Mutating a minibinder against CtsR

The target is the transcriptional regulator CtsR from Bacillota.

Target sequence: MKLSNIIEDFINEMLKESVGGEIELQRNALADKFSCVPSQINYVISTRFSPEKGYLVESRRGGGGYIRITRVASGDRSMRLMHVINSIGVQIAYGDACAIIKNCYDYDLIDQDMAKIMVSAITDKALPVKQPARDKIRACILKNMLVAVA

Starting binder sequence: SLRRRLERLIRRLEEAEELARGEDPDLARKAGVFRRYMEDSLRRLDRAERGGSEEERRRAEAEARDAIDNLEEFIESQPDMRELMARV

Folding the sequences together gives this model.
Amino acid sequence: MKLSNIIEDFINEMLKESVGGEIELQRNALADKFSCVPSQINYVISTRFSPEKGYLVESRRGGGGYIRITRVASGDRSMRLMHVINSIGVQIAYGDACAIIKNCYDYDLIDQDMAKIMVSAITDKALPVKQPARDKIRACILKNMLVAVA
Amino acid sequence: SLRRRLERLIRRLEEAEELARGEDPDLARKAGVFRRYMEDSLRRLDRAERGGSEEERRRAEAEARDAIDNLEEFIESQPDMRELMARV
């Protein structure tokens, strides 16, 4: 397993256990823990915990500076779900709907039971209508289920 | 302007949320989720305007515009929300 992945997994575990999705790290302490140079820590943070991926990173200057990582979306589960809802168009095929539901489960936005129920509700068997109405109804139902749990 | 459009939608959602409270708790909850989503969009705009590059500002504006457009379309597709929003 690559060192970058190990460091990322450790930070993710800290975020998962944190109150409010915020943690503080000492750059040198983390480098010592993983027996690496501080630049490797900076690399992981800049590439894996970027604003594009839903993180706010704050750092203080100086040798004893801290790094504060906040998962912007973790305290706003509803906001993450609304972003997903907005990505769904007026129609969606079963396979694409399953991929969205799996992604929501993978990011802890819904639990396993919710995911199973949602998939079951939008199968072709559950929607005995002709295309394009089937895909349109599937999109509507999926959006409504996601709003209900947001 | 985009900001004024967003601020107006937030106020309408606040009023809709309050109007539905006690009458239709599920509808009030949905209005609250929509309000908080729009408030998040406003915060992203403010952040980009204060410290963002031109590219970041342009991106934040495009995202906010899309979020507003998509939310209004979603509301329009739901008769209960459409009727609620017409009351405010």

Every structure and binding effect described here is predicted by computation, not measured.

1. The binder mutations R29F+Y37F+F74W rank lower than the starting design, which remains the incumbent. In the starting binder's helix 2, R29 hydrogen-bonds to the backbone of target V147, A148 and A150, while Y37 lies against target M79, M82, H83 and N86 and hydrogen-bonds to N86. F74, in helix 3, rests on target I85, K143 and V147. Phenylalanine cannot make either side chain's hydrogen bonds, and tryptophan adds bulk, but the variant cannot be placed reliably on the target, so the cause stays open.

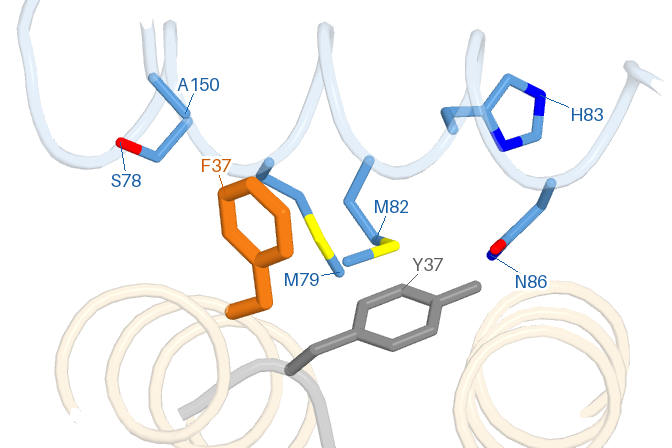
Y37F near target M79, M82, H83 and N86, with the old side chain gray, the new one orange and target residues blue. Dashes in these pictures mark polar contacts in a single prediction; the text counts only contacts that most of the models share.

2. F74V alone ranks higher and becomes the incumbent. Of the phenylalanine's partners, valine keeps only target V147. The binder resettles, giving up some helix 2 contacts while its N70 gains a hydrogen bond to target K143. The benefit may come from this new seating more than from anything valine touches.

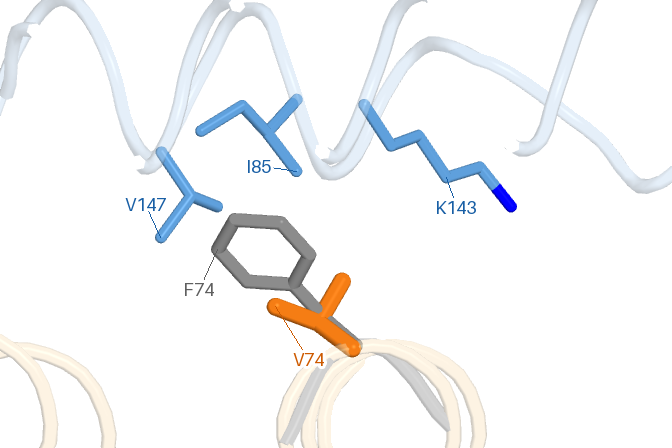
F74V with target I85, K143 and V147, the old binder overlaid on the new pose.

3. D40E+R44E+D66N+Q78N is favored by the calculation and is carried forward. All four original side chains only graze the target. With the binder repositioned, the longer E40 in helix 2 hydrogen-bonds to target H83, and N66 in helix 3 to the backbone and side chain of target N86. An amide can both donate and accept hydrogen bonds, which suits an asparagine partner. Binder E44 and the loop residue N78 make no lasting contact. The new bonds plausibly help, though no mutation is isolated.

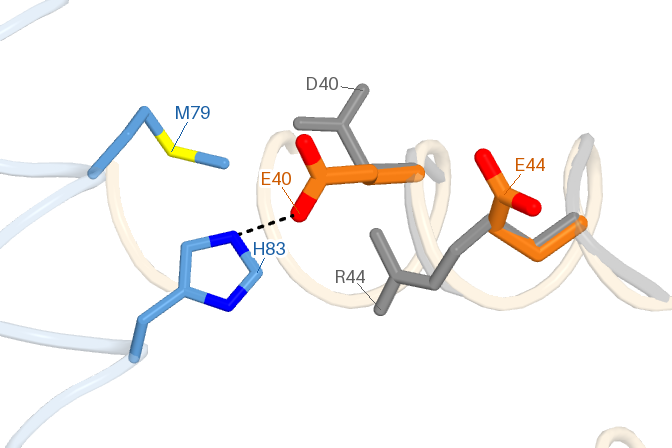
D40E and R44E with target M79 and H83, the old binder overlaid on the new pose.

4. E56Q+V74Y+M81F ranks better and takes over as incumbent. Binder positions 56, in helix 3, and 81, in helix 4, stay clear of the target before and after. Y74 keeps valine's contact with target V147 and extends to N144, and in the adjusted pose binder N78 hydrogen-bonds to N144 too. Position 74 evidently has room for a ring, although the gain belongs to the three mutations together.

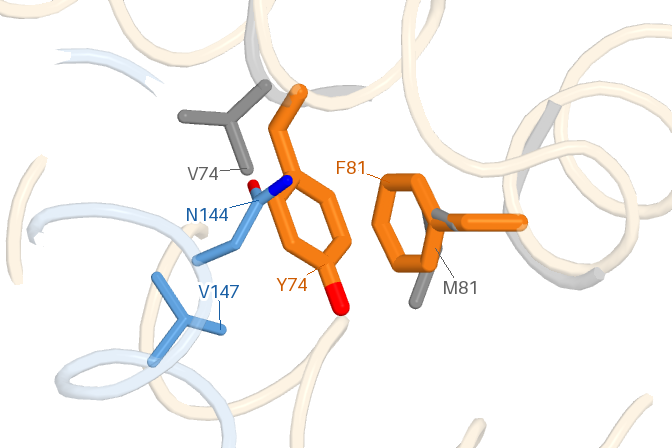
V74Y and M81F with target N144 and V147, the old binder overlaid on the new pose.

5. A67V is predicted to be deleterious and is dropped. The backbone of binder A67, in helix 3, hydrogen-bonds to target N86, whereas valine only brushes M82 and N86. The binder moves, and its N70 loses the bond to target K143. A branched side chain may hinder the close approach that a backbone bond needs.

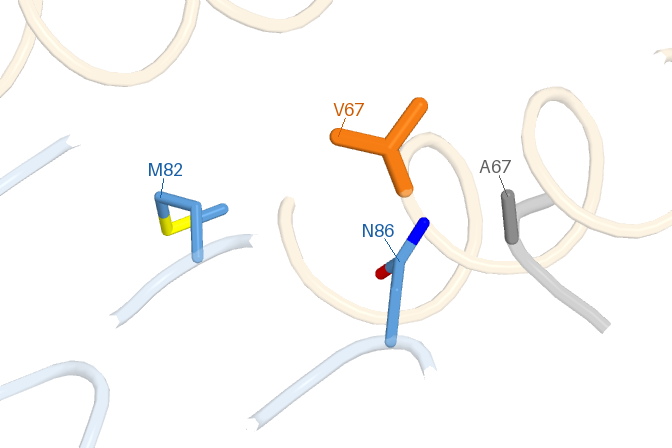
A67V beside target M82 and N86.

6. With N70D+S77N, the design ranks far lower, and the incumbent stands. Binder N70, in helix 3, hydrogen-bonds to target N86 and K143. Aspartate keeps neither bond, even though its charge might seem suited to a lysine. Further along the helix, position 77 only skims target C140 and N144 with either residue. Losing the amide, and with it a hydrogen-bond donor, is the likelier cause.

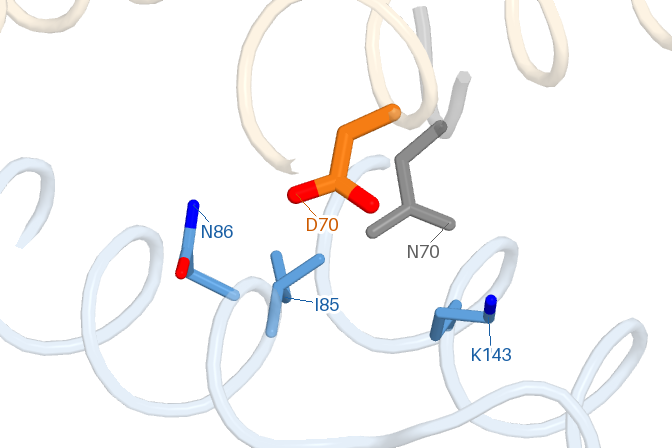
N70D with target I85, N86 and K143.

7. The calculation disfavors F34L+Y74F, so neither mutation is kept. Binder F34, in helix 2, spans target M82 and V147, but leucine reaches only M82. Without its hydroxyl, the ring at 74 holds target V147 and loses N144. The salt bridge from binder E73 to target K143 also disappears. Both mutations shrink the contact surface, and either could be responsible.

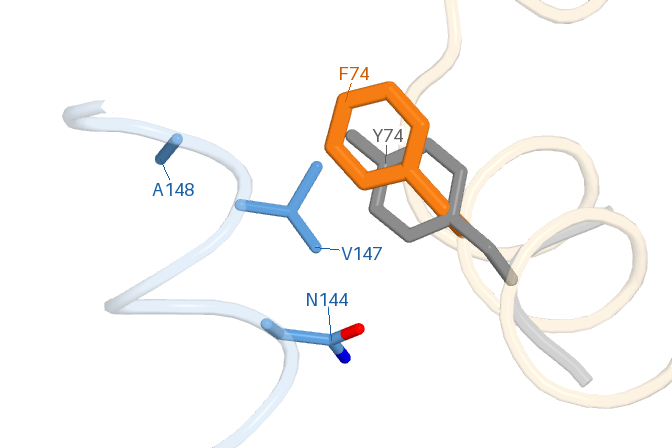
Y74F with target N144, V147 and A148.

8. R29Q+R36K+E40M+N70Y ranks far worse and is discarded. In helix 2, Q29 bonds to the backbone of target A150 but no longer A148, K36 lies against target M79 as arginine did, and M40 touches target H83 without glutamate's hydrogen bond. Y70 gives up target N86 for broad contact with I85, K143 and V147, and hydrogen-bonds to N144 and the K143 backbone. Meanwhile binder N78 loses its bond to N144. A side chain can gain many contacts while the design as a whole declines.

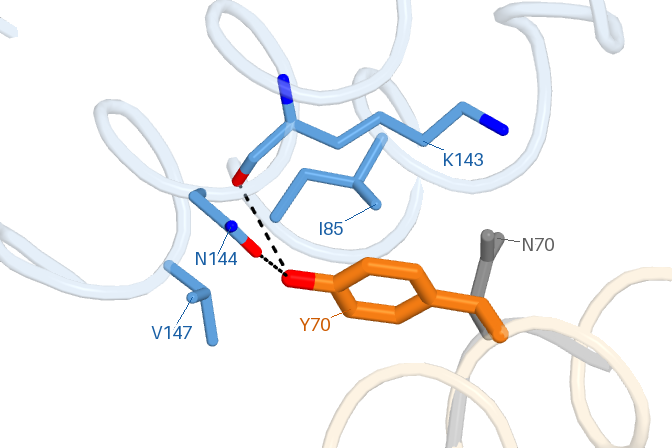
N70Y with target I85, K143, N144 and V147, the old binder overlaid on the new pose.

9. R36K+N66D+Y74Q+S77D is strongly disfavored, leaving the incumbent in place. The binder adopts a different pose altogether. Its position 36 leaves target M79 for the vicinity of S39, position 66 leaves N86 for the edge of K2, L3 and Q40, and position 74 trades N144 and V147 for Y43. Binder D77 finds no stable partner. Removing a ring and adding acidic groups may spoil the original fit, but so large a move obscures individual effects.

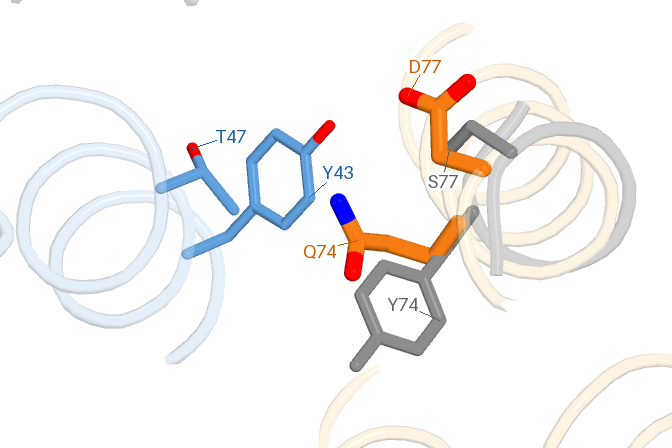
Y74Q and S77D with target Y43 and T47, the old binder overlaid on the new pose.

10. Y37A ranks lower and is not retained. The binder's tyrosine covers target M79, M82, H83 and N86 and hydrogen-bonds to H83 and N86, while alanine touches only M82. Binder A67 also loses its backbone bond to N86. Tyrosine appears to suit this mixed surface by offering a ring to the methionines and a hydroxyl to their polar neighbors.

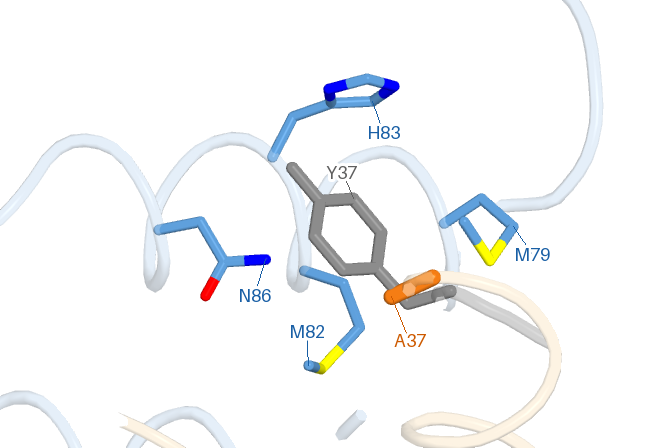
Y37A with target M79, M82, H83 and N86.

11. For Y37R, the prediction is strongly deleterious, and tyrosine stays. Arginine reaches target M82 and N86, but misses M79 and H83 and reproduces none of the hydrogen bonds. Length and polar groups therefore seem no substitute for the ring and hydroxyl. A poorly paired charge near methionine could explain why the penalty exceeds alanine's.

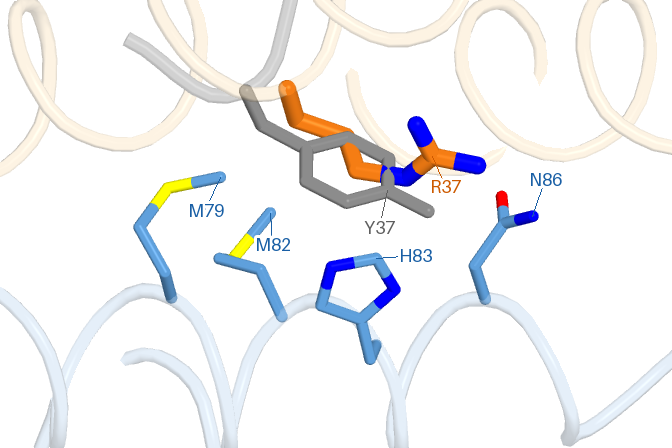
Y37R with target M79, M82, H83 and N86.

12. E40L+E63Q is predicted to be beneficial and becomes the incumbent. Binder position 40 exchanges its hydrogen bond to target H83 for contact with M79, a natural partner for nonpolar leucine. In helix 3, E63 only grazes target N86, but Q63 bonds to it through its own backbone. As the binder resettles, its N66 bonds to the backbone of target N86, and its N70 switches from N86 to the I85 backbone. Both mutations remove a charge from the interface, and their contributions cannot be separated.

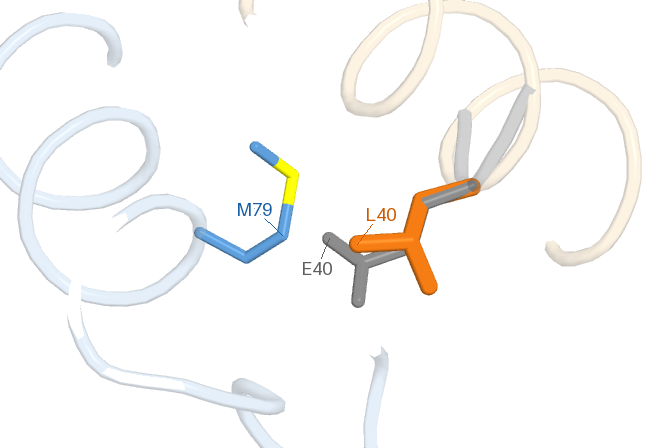
E40L with target M79, the old binder overlaid on the new pose.

13. F34L+R47F+E73G ranks far below the incumbent and is set aside. Binder L34 again keeps target M82 and loses V147. G73 abolishes the salt bridge to target K143, and glycine may also loosen helix 3. In helix 2, F47 reaches target R68 where arginine had no regular partner, but this new contact evidently does not offset the other changes.

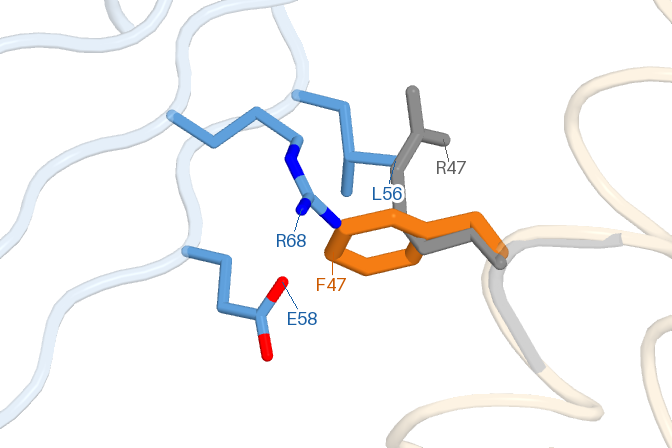
R47F with target L56, E58 and R68, the old binder overlaid on the new pose.

14. A67G ranks worse, so alanine remains. Glycine loses the backbone bond to target N86, as does binder Q63 nearby. Since valine also ranks lower here, the position seems to need a residue that is both small and good at holding a helix in shape.

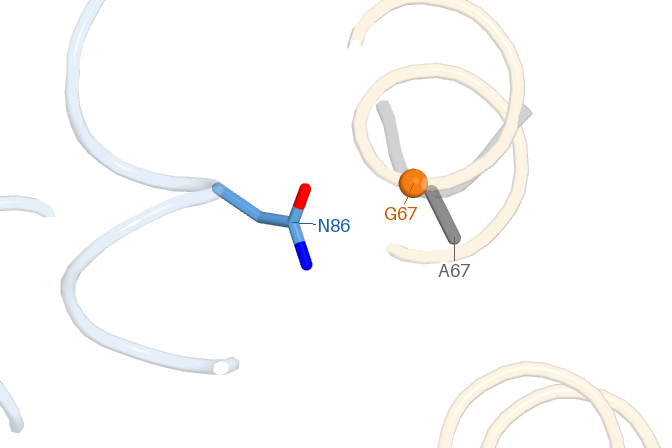
A67G with target N86, the old binder overlaid on the new pose.

15. The calculation strongly disfavors R29K+V33L+N70A, and the incumbent is unchanged. Lysine keeps the backbone bond to target A150 but not those to V147 and A148. In helix 2, L33 adds target S78 and A150 to valine's contacts with M79 and M82. A70 cannot reproduce asparagine's bonds to target K143 and the I85 backbone, and binder Y74 and N78 both lose target N144. The lost polar contacts probably outweigh the added nonpolar surface.

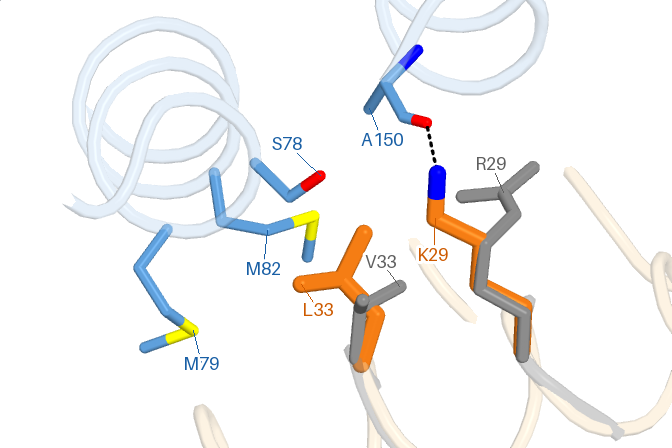
V33L and R29K with target S78, M79, M82 and A150, the old binder overlaid on the new pose.

16. F34L by itself ranks far lower and is rejected. Leucine again touches target M82 without reaching V147. The binder shifts, its R29 loses the backbone of target V147 and A148, and its N66 loses that of N86. The ring likely sets the spacing on which these bonds depend. Now isolated, this mutation is also a plausible contributor to the declines in variants 7 and 13.

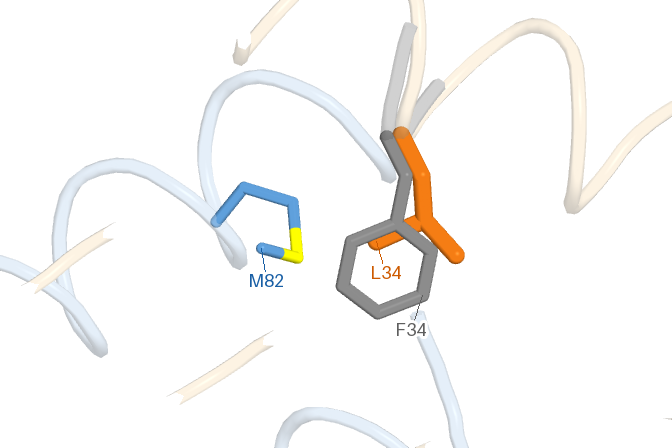
F34L with target M82, the old binder overlaid on the new pose.

17. R29I+R47M is predicted to be strongly deleterious and is not adopted. Isoleucine cannot replace arginine's hydrogen bonds to the backbone of target V147, A148 and A150. Binder K30 picks up V147 and A148, apparently without compensating. Position 47 has no lasting contact with either side chain, which points to the loss of R29 without proving it.

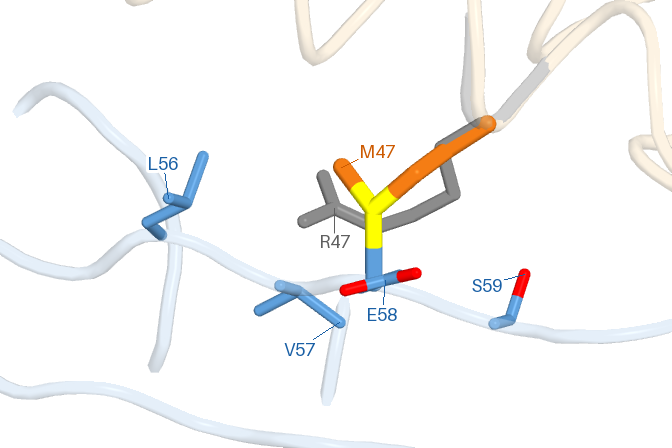
R47M with target L56, V57, E58 and S59, the old binder overlaid on the new pose.

The best design overall is variant 12, which ranks far higher than the start and has a confidently predicted interface. It carries D40L+R44E+E56Q+E63Q+D66N+F74Y+Q78N+M81F.

Final binder sequence: SLRRRLERLIRRLEEAEELARGEDPDLARKAGVFRRYMELSLRELDRAERGGSEEQRRRAEAQARNAIDNLEEYIESNPDFRELMARV

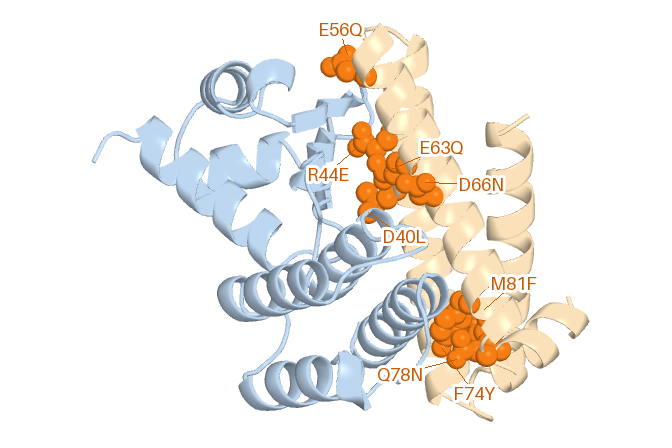
The final complex, with the target pale blue, the binder pale orange and side chains that differ from the start as orange spheres.

Against CtsR, the predictions favor nonpolar contact with target M79, M82 and V147, bordered by hydrogen bonds. On binder helix 2, the clearest preferences are phenylalanine at 34, spanning target M82 and V147, and tyrosine at 37, covering the methionines while bonding to target H83 and N86. Binder K30, V33 and L40 extend this surface, and R36 forms a salt bridge with target D76. Arginine appears best at 29, where its branched head can bond along the target's C-terminal backbone, though it is only ever replaced in combination.

On binder helix 3, the predictions favor alanine at 67 and, on evidence from combined mutations, neutral amides at 63, 66 and 70, facing target I85, N86 and K143. Binder E73 pairs with K143, Y74 covers target N144 and V147, and the loop residue N78 bonds to N144.

The calculation argues against leucine at 34, alanine or arginine at 37, and valine or glycine at 67. Every variant that replaces binder R29 or N70 also ranks lower, even when it adds contacts elsewhere.